# Shaping a nanobody against a Holliday junction resolvase

A tryptophan on a helix marks this site on the target, a Holliday junction resolvase from the TACK group of archaea. Around it lie a phenylalanine, several strands and loops, and many basic side chains.

Target sequence: MGASSYYKGRNREYYAMRLLKKKGWVCVRSAASHSPADILAAKNGVVRLIQVKSGKINLKERKDLKRWAKAFKAKAEVWHFKNGRIIKETLKIVKERRG

Starting nanobody, the binder: QVQLVESGGGSVQAGGSLRLSCAASGNTFRWFLMGWFRQGPGKEREGVASILTATGRTYYTDSVKGRFTISQDNAKNTIYLQMNSLKPEDTAMYFCAGFALTGVTGGYLEARPYWGRGTQVTVSS

Modelled complex:
């Protein structure tokens, strides 16, 4: 279930996408290092922008993810992989956002 | 190689209209998500409008809702931003951005983000 340190980042993204696909989300992995999200998921017009992390998300990444989510009226999420578990955090967007 | 090219910027009096275009060049990539961002003087870049290109569903930031309309022409790989009832606070460099579908790896769709160079919009009172 977990991955070796060599493959941890890519394996985490792959695993998250598998969970999303099982629930009917169309998933796209972003291949670029400057992407605001690791995974973009869409279902019935709802868009989720997801960063997959083994640790804390830095301030720049957090701001970029929120900016893109606000622009696309998407949910901004961080999935934290800790001790074989996923802790999902939904980032707060300014009050005018409706999910 | 893929480039996003904005056009249609310029100067206009308050209350006026402008139409921005963003065309993708270099190939025939399908796009997953495209949108417009802007950066005013001394301000951080902010999202303005977006479109989920496969479904045509659109999204707007509150400050432009009812005044701006994003649309697409998939045959030309182009999105537009019709900006009506322009205000001085709309003055900004406007950027097109999006995620292009570039392939499939291991059975999963792959995308890459692209940014345009921007087009200036200036609204005078």
């Amino acid at each position: 279930m977990g991955a070796s340190s060599y493959y941890k980042g890519r394996n985490r993204e792959y695993y998250a996408m598998r969970l999303l696909k099982k629930k009917g989300w169309v998933c796209v992995r972003s291949a670029a290092s400057h992407s605001p999200a690791d995974i973009l998921a869409a279902k019935n017009g709802v868009v989720r922008l997801i960063q997959v992390k083994s640790g804390k998300i830095n301030l720049k990444e957090r701001k970029d993810l929120k900016r893109w989510a606000k622009a696309f009226k998407a949910k901004a999420e961080v999935w934290h992989f800790k001790n074989g578990r996923i802790i999902k955090e939904t980032l707060k967007i300014v009050k005018e956002r409706r999910g | 190689q893929v480039q996003l090219v904005e056009s249609g910027g310029g100067s206009v009096q308050a209350g006026g209209s402008l139409r921005l275009s963003c065309a993708a060049s270099g190939n025939t990539f399908r796009w997953f998500l495209m949108g417009w961002f802007r950066q005013g003087p001394g301000k951080e870049r902010e999202g303005v409008a977006s479109i989920l290109t496969a479904t045509g569903r659109t999204y707007y930031t509150d400050s432009v809702k009812g005044r701006f309309t994003i649309s697409q022409d998939n045959a030309k790989n182009t999105i537009y931003l019709q900006m009506n009832s322009l205000k001085p606070e709309d003055t900004a460099m406007y950027f097109c951005a999006g995620f292009a579908l570039t392939g499939v790896t291991g059975g999963y769709l792959e995308a890459r983000p692209y940014w345009g160079r921007g087009t200036q919009v200036t609204v005078s009172s």

Numbering runs sequentially along each chain, without an antibody scheme. All structures and outcomes here come from comparing computed models, and none is measured.

Initially, the binder's framework covers target Trp68, Ala71 and Phe72. Of its three binding loops, CDR1 reaches target Leu40 and Ala42, CDR2 lies by target Gly45, and CDR3 runs along target Val28 to Ala31. Each variant is made from the running best and compared with it.

## 1. Binder position 32

Is binding lost with glycine in place of Phe32? Yes, predicted binding declines sharply.

This CDR1 ring rests against target Val28, Leu40 and Ala42. With glycine, the binder cannot be placed reliably. Removing the side chain probably uncovers a hydrophobic patch and loosens the loop. Phe32 stays.

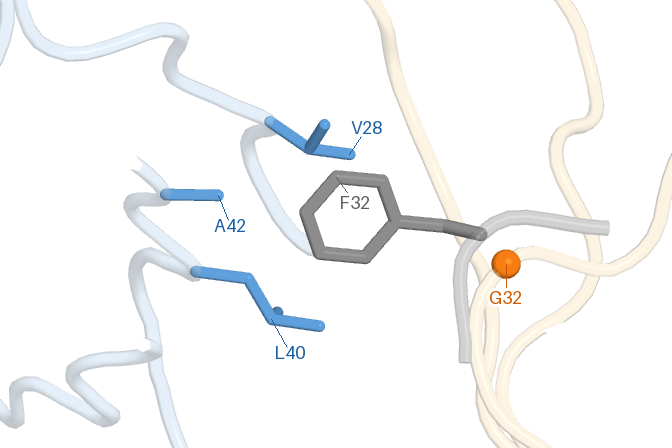
Glycine in place of binder Phe32, with the old side chain in gray, the new residue in orange, and target Val28, Leu40 and Ala42 in blue. Dashes in these pictures mark polar contacts in a single prediction; only those that persist from model to model count as bonds in the text.

## 2. Binder position 59

Can I use arginine in place of Tyr59 without losing binding? No, binding is expected to drop.

In CDR2, tyrosine hydrogen-bonds to the backbone of target Gly45 and touches target Phe72 and Lys73. Arginine adds a bond to that lysine's backbone but loses the phenylalanine, while binder Glu46 comes near the like-charged target Glu96. Trading aromatic packing for a positive charge beside lysine plausibly hurts. Tyr59 stays.

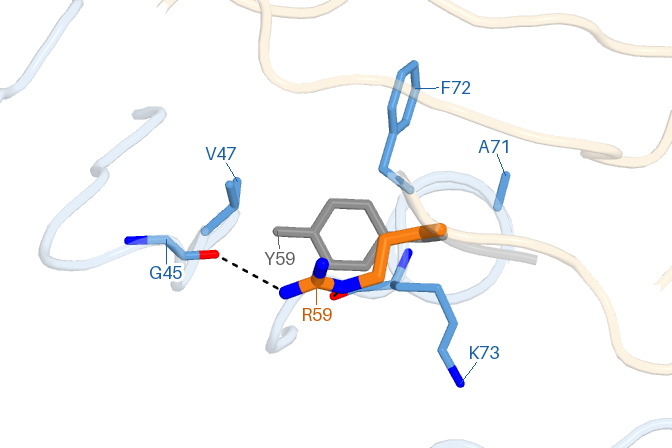
Arginine in place of binder Tyr59, with target Gly45, Phe72 and Lys73.

## 3. Binder position 110

Does the variant with aspartate in place of Glu110 bind more tightly than the running best? No, modelled binding is weaker.

Either acid forms a salt bridge from CDR3 to target Arg29, but only glutamate also lies against it. The backbone bond from binder Ala111 to target Ala31 disappears too, suggesting that the shorter side chain shifts the loop. Glu110 stays.

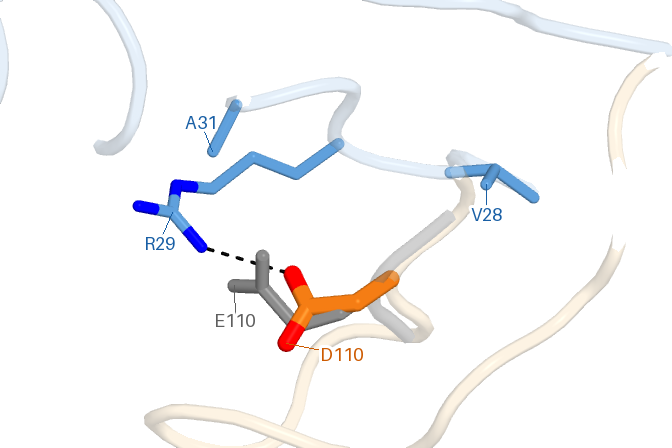
Aspartate in place of binder Glu110, with target Val28, Arg29 and Ala31.

## 4. Binder position 57

Is glutamate in place of Arg57 expected to enhance or reduce affinity? It is expected to reduce it.

This CDR2 arginine leans on target Gly45. The variant has no dependable modelled arrangement, so contacts cannot explain the decline, although the charge reversal may contribute. Arg57 stays.

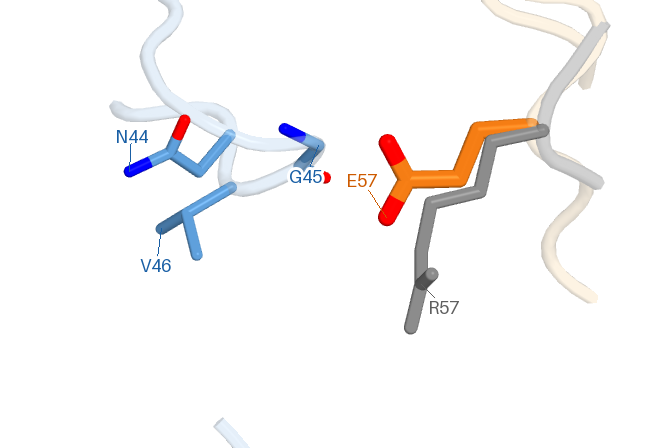
Glutamate in place of binder Arg57, laid onto the earlier design's pose, with target Asn44, Gly45 and Val46.

## 5. Binder positions 50 and 101

Will the target be bound less tightly with alanine in place of Ser50 and phenylalanine in place of Leu101? No, about equally tightly in the prediction.

In CDR2, alanine keeps serine's contact with target Phe72 but lacks the hydroxyl that bonds to the backbone of target Ala71. In CDR3, phenylalanine meets target Val28 as leucine does. The mutations may each be neutral or may cancel. Neither is kept.

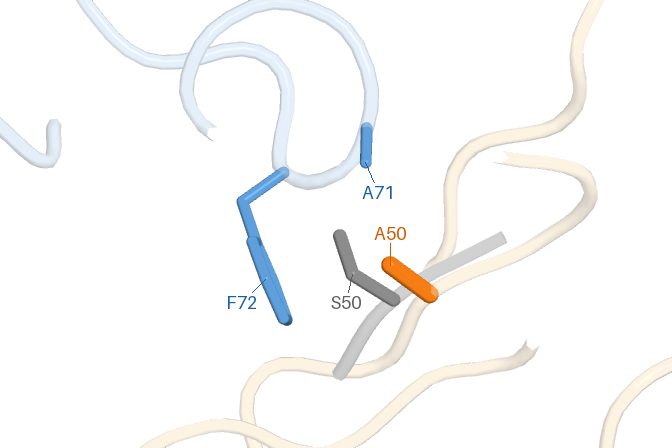
Alanine in place of binder Ser50, with target Ala71 and Phe72.

## 6. Binder positions 99 and 101

Do tryptophan in place of Phe99 and phenylalanine in place of Leu101 strengthen or weaken the complex? They are predicted to strengthen it.

In CDR3, the larger Trp99 retains target Pro36, Leu40 and Trp68 and also reaches target Ser30, while Phe101 stays on target Val28. Elsewhere, binder Tyr59 gains target Ala71 and binder Tyr108 loses target Lys21. Fuller packing may explain the gain, though this variant cannot separate the mutations. Both enter the running best.

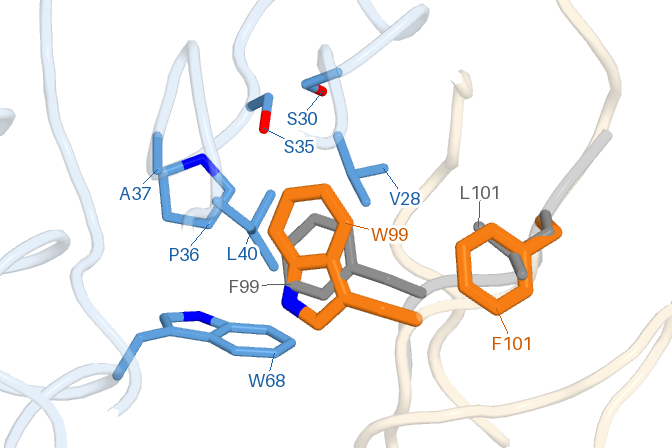
Tryptophan in place of binder Phe99 and phenylalanine in place of Leu101, with target Val28, Ser30, Leu40 and Trp68.

## 7. Binder position 113

Is binding lost with phenylalanine in place of Pro113? No, the model predicts a gain.

This CDR3 proline touches target Ala32 and Pro36, whereas phenylalanine reaches target Trp68 and Phe72. Binder Trp99 now hydrogen-bonds to target Ser30 and meets target Phe72, though binder Phe37 leaves target Trp68. An aromatic cluster spanning the interface likely supplies the benefit. Phe113 is carried forward.

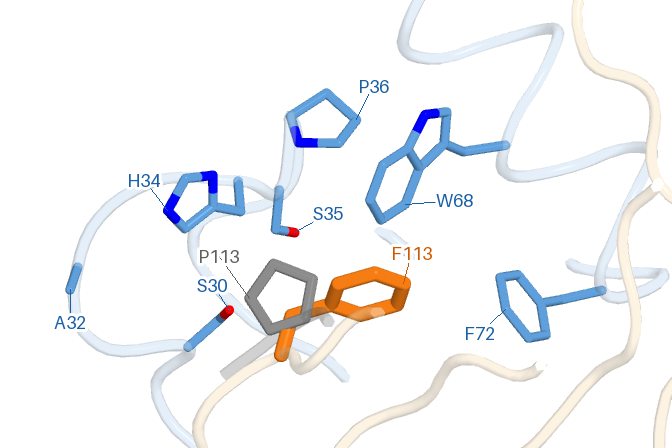
Phenylalanine in place of binder Pro113, with target Ala32, Pro36, Trp68 and Phe72.

## 8. Binder position 108

Can I use phenylalanine in place of Tyr108 without losing binding? Yes, binding is expected to hold steady.

Both rings lie between CDR3 and target Tyr14, Met17 and Lys21. Phenylalanine adds target Arg18, while the backbone of binder Gly107 loses its bond to target Lys21. The hydroxyl appears dispensable, but the running best keeps Tyr108.

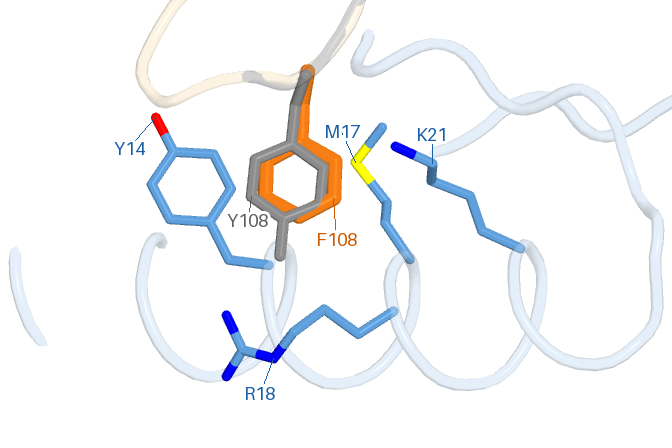
Phenylalanine in place of binder Tyr108, with target Tyr14, Met17, Arg18 and Lys21.

## 9. Binder position 57

Does the variant with glutamine in place of Arg57 bind more tightly? No, computed binding is weaker.

Glutamine, like arginine, touches target Gly45 and bonds to its backbone. Binder Leu52 loses that glycine, but binder Glu44 gains a salt bridge to target Arg67, so the contacts offer no clear explanation. Since glutamate also fares worse, arginine's charge or length may matter. It stays.

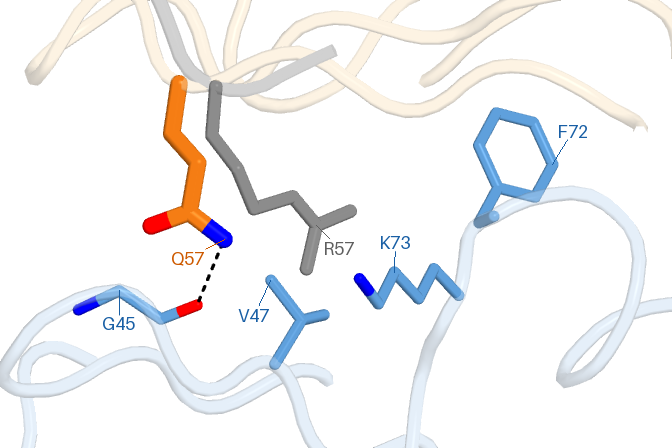
Glutamine in place of binder Arg57, with target Gly45, Val47, Phe72 and Lys73.

## 10. Binder position 99

Is phenylalanine in place of Trp99 expected to enhance or reduce affinity? It is expected to reduce it greatly.

The smaller ring keeps target Leu40 and Trp68 and picks up Ser35, but loses target Leu49 and Phe72. It also lacks the ring NH needed to bond to target Ser30. This reversal isolates Trp99, whose bulk and hydrogen bond both seem useful here. It stays.

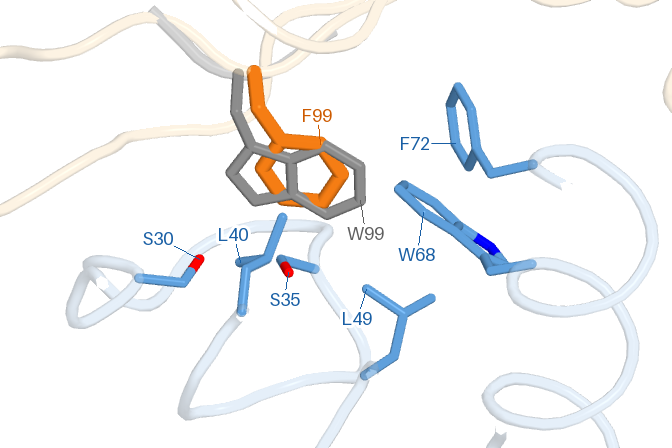
Phenylalanine in place of binder Trp99, with target Ser30, Leu40, Leu49, Trp68 and Phe72.

## 11. Binder position 101

Will the target be bound less tightly with tryptophan in place of Phe101? Yes, less tightly, the model predicts.

Either ring contacts only target Val28, and no lost contact explains the result. Tryptophan may simply be too bulky for a spot that offers it no further partner. Phe101 stays.

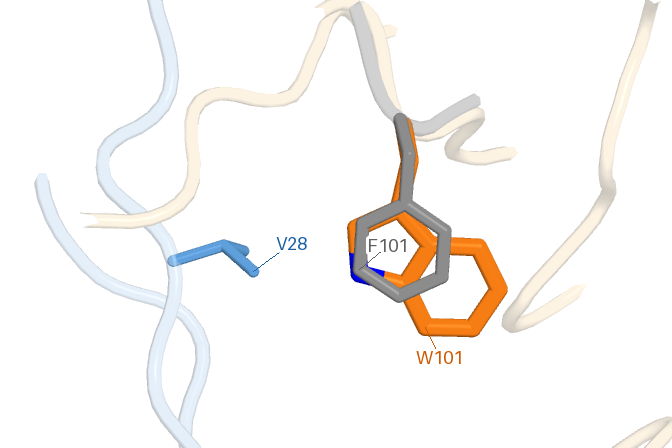
Tryptophan in place of binder Phe101, with target Val28.

## 12. Binder positions 108 and 109

Do aspartate in place of Tyr108 and glycine in place of Leu109 strengthen or weaken the complex? They are predicted to weaken it.

Aspartate forms a salt bridge with target Lys21 and still touches Tyr14, but gives up target Met17. Glycine keeps CDR3's backbone bond to target Arg29 but loses leucine's contact with target Val28. Lost hydrophobic packing at either position may outweigh the new charge pair. Neither mutation is kept.

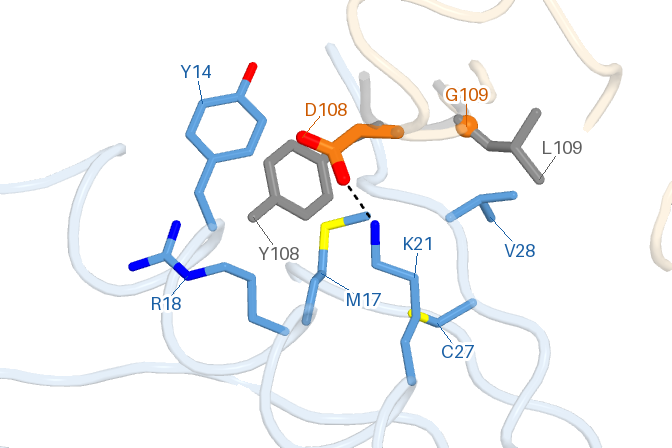
Aspartate in place of binder Tyr108 and glycine in place of Leu109, with target Tyr14, Met17, Lys21 and Val28.

## 13. Binder positions 111 and 113

Is binding lost with phenylalanine in place of Ala111 and glutamine in place of Phe113? Yes, predicted binding falls steeply.

Ala111 in CDR3 sits against target Val28 and pairs its backbone with target Arg29 and Ala31, while Phe113 joins the aromatic cluster. The variant yields no trustworthy complex. Crowding at 111, polarity at 113, or both could be responsible. Neither is kept.

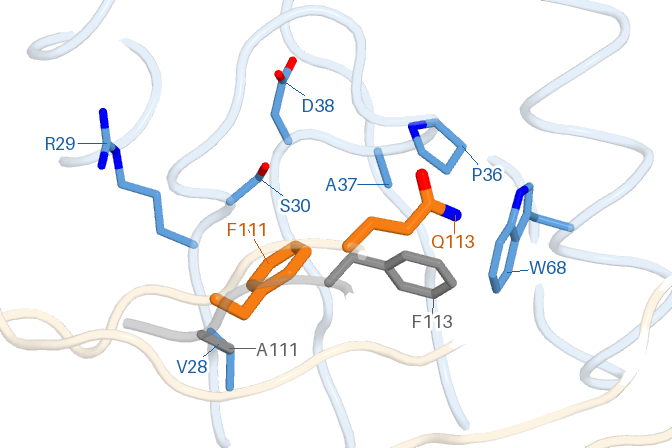
Phenylalanine in place of binder Ala111 and glutamine in place of Phe113, with target Val28, Arg29 and Trp68.

## 14. Binder position 113

Can I use isoleucine in place of Phe113 without losing binding? No, a large drop is expected.

Isoleucine reaches target Trp68 but misses Phe72, and binder Arg57 loses its bond to target Gly45. Binder Phe37 regains target Trp68, apparently without compensating. Hydrophobicity alone seems insufficient where a flat ring can span both target aromatics. Phe113 stays.

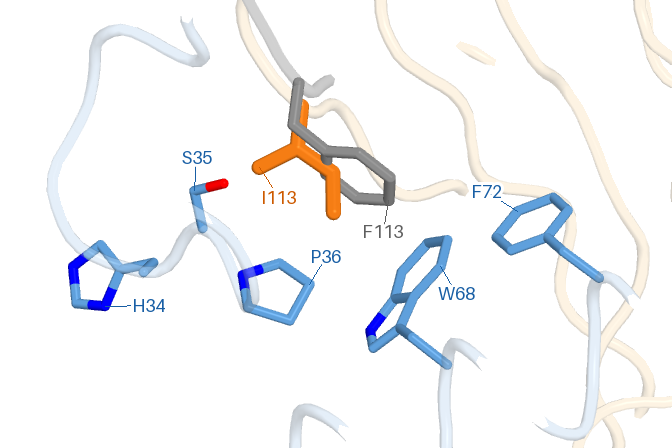
Isoleucine in place of binder Phe113, with target Trp68 and Phe72.

## 15. Binder positions 52 and 108

Does the variant with glutamine in place of Leu52 and phenylalanine in place of Tyr108 bind more tightly? Yes, modelled binding is tighter.

In CDR2, leucine's packing against target Gly45 and Val47 gives way to a hydrogen bond to that glycine's backbone, and binder Leu33 takes over the valine. Phe108 adds target Arg18 and Cys27. Because Phe108 alone is neutral in variant 8, Gln52 probably drives the gain, perhaps in concert with it. Both are carried forward.

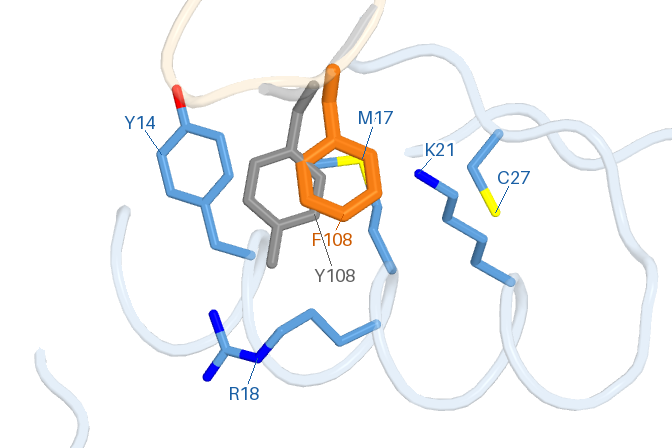
Phenylalanine in place of binder Tyr108, with target Tyr14, Met17, Arg18, Lys21 and Cys27.

## 16. Binder positions 53 and 109

Are tryptophan in place of Thr53 and serine in place of Leu109 expected to enhance or reduce affinity? They are expected to do neither.

Position 53 in CDR2 makes no lasting target contact with either side chain. Serine preserves both the contact with target Val28 and the backbone bond to target Arg29, which may explain the tolerance. The running best is unchanged.

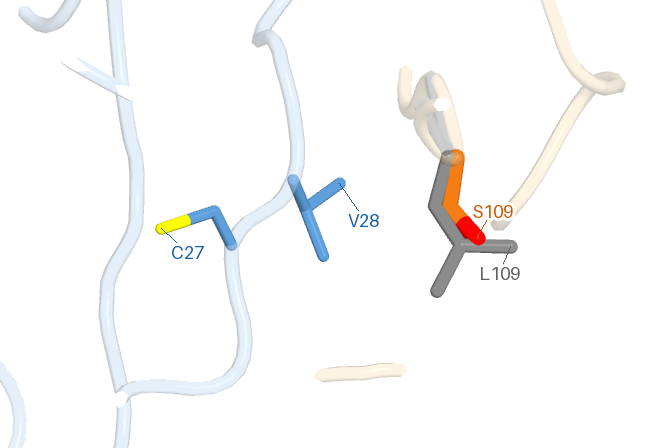
Serine in place of binder Leu109, with target Cys27 and Val28.

## 17. Binder positions 52 and 109

Will the target be bound less tightly with leucine in place of Gln52 and serine in place of Leu109? Yes, less tightly in the prediction.

Leucine returns to target Gly45 and Val47 without glutamine's hydrogen bond, and binder Leu33 loses the valine, although binder Arg57 gains bonds to the target backbone. Serine again preserves its position's contacts. Read with variants 15 and 16, this points to the loss of Gln52. Neither mutation is kept.

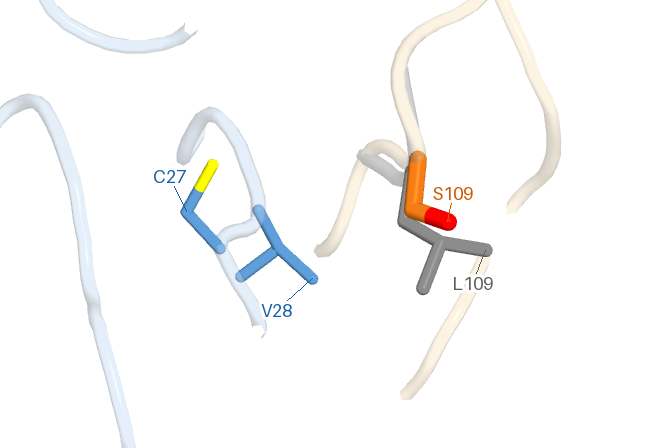
Serine in place of binder Leu109, shown beside target Cys27 and Val28.

## What this target wants

Variant 15 is the best design, predicted to bind far better than the start. It carries Gln52, Trp99, Phe101, Phe108 and Phe113.

Final sequence: QVQLVESGGGSVQAGGSLRLSCAASGNTFRWFLMGWFRQGPGKEREGVASIQTATGRTYYTDSVKGRFTISQDNAKNTIYLQMNSLKPEDTAMYFCAGWAFTGVTGGFLEARFYWGRGTQVTVSS

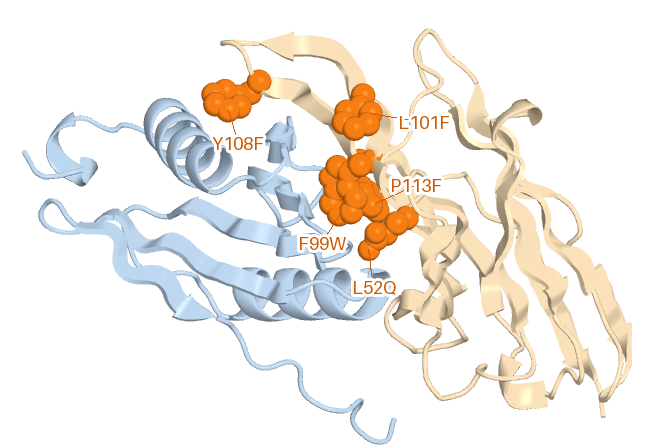
The whole final complex, with the target pale blue, the binder pale orange, and side chains that differ from the start as orange spheres.

The predictions favor an aromatic core against target Trp68 and Phe72: phenylalanine at binder position 113 and tryptophan at 99, which also bonds to target Ser30. Beside it, they favor binder Phe32 over target Leu40 and Ala42.

Along target Val28 to Ala31, the preferred CDR3 pairs backbone with backbone, keeps a small residue at 111 and reaches target Arg29 with Glu110. Binder position 108 accepts tyrosine or phenylalanine, and 109 appears to tolerate serine. In CDR2, the models prefer Gln52 and Arg57 bonding to the backbone of target Gly45, with Tyr59 alongside.

The predictions argue against stripping the side chain from binder position 32, shrinking 99 or 110, putting isoleucine at 113 or tryptophan at 101, and replacing Arg57 with glutamate or glutamine. Variants that trade a packed ring for a charged side chain also fare worse in the models, even when a new hydrogen bond or salt bridge appears.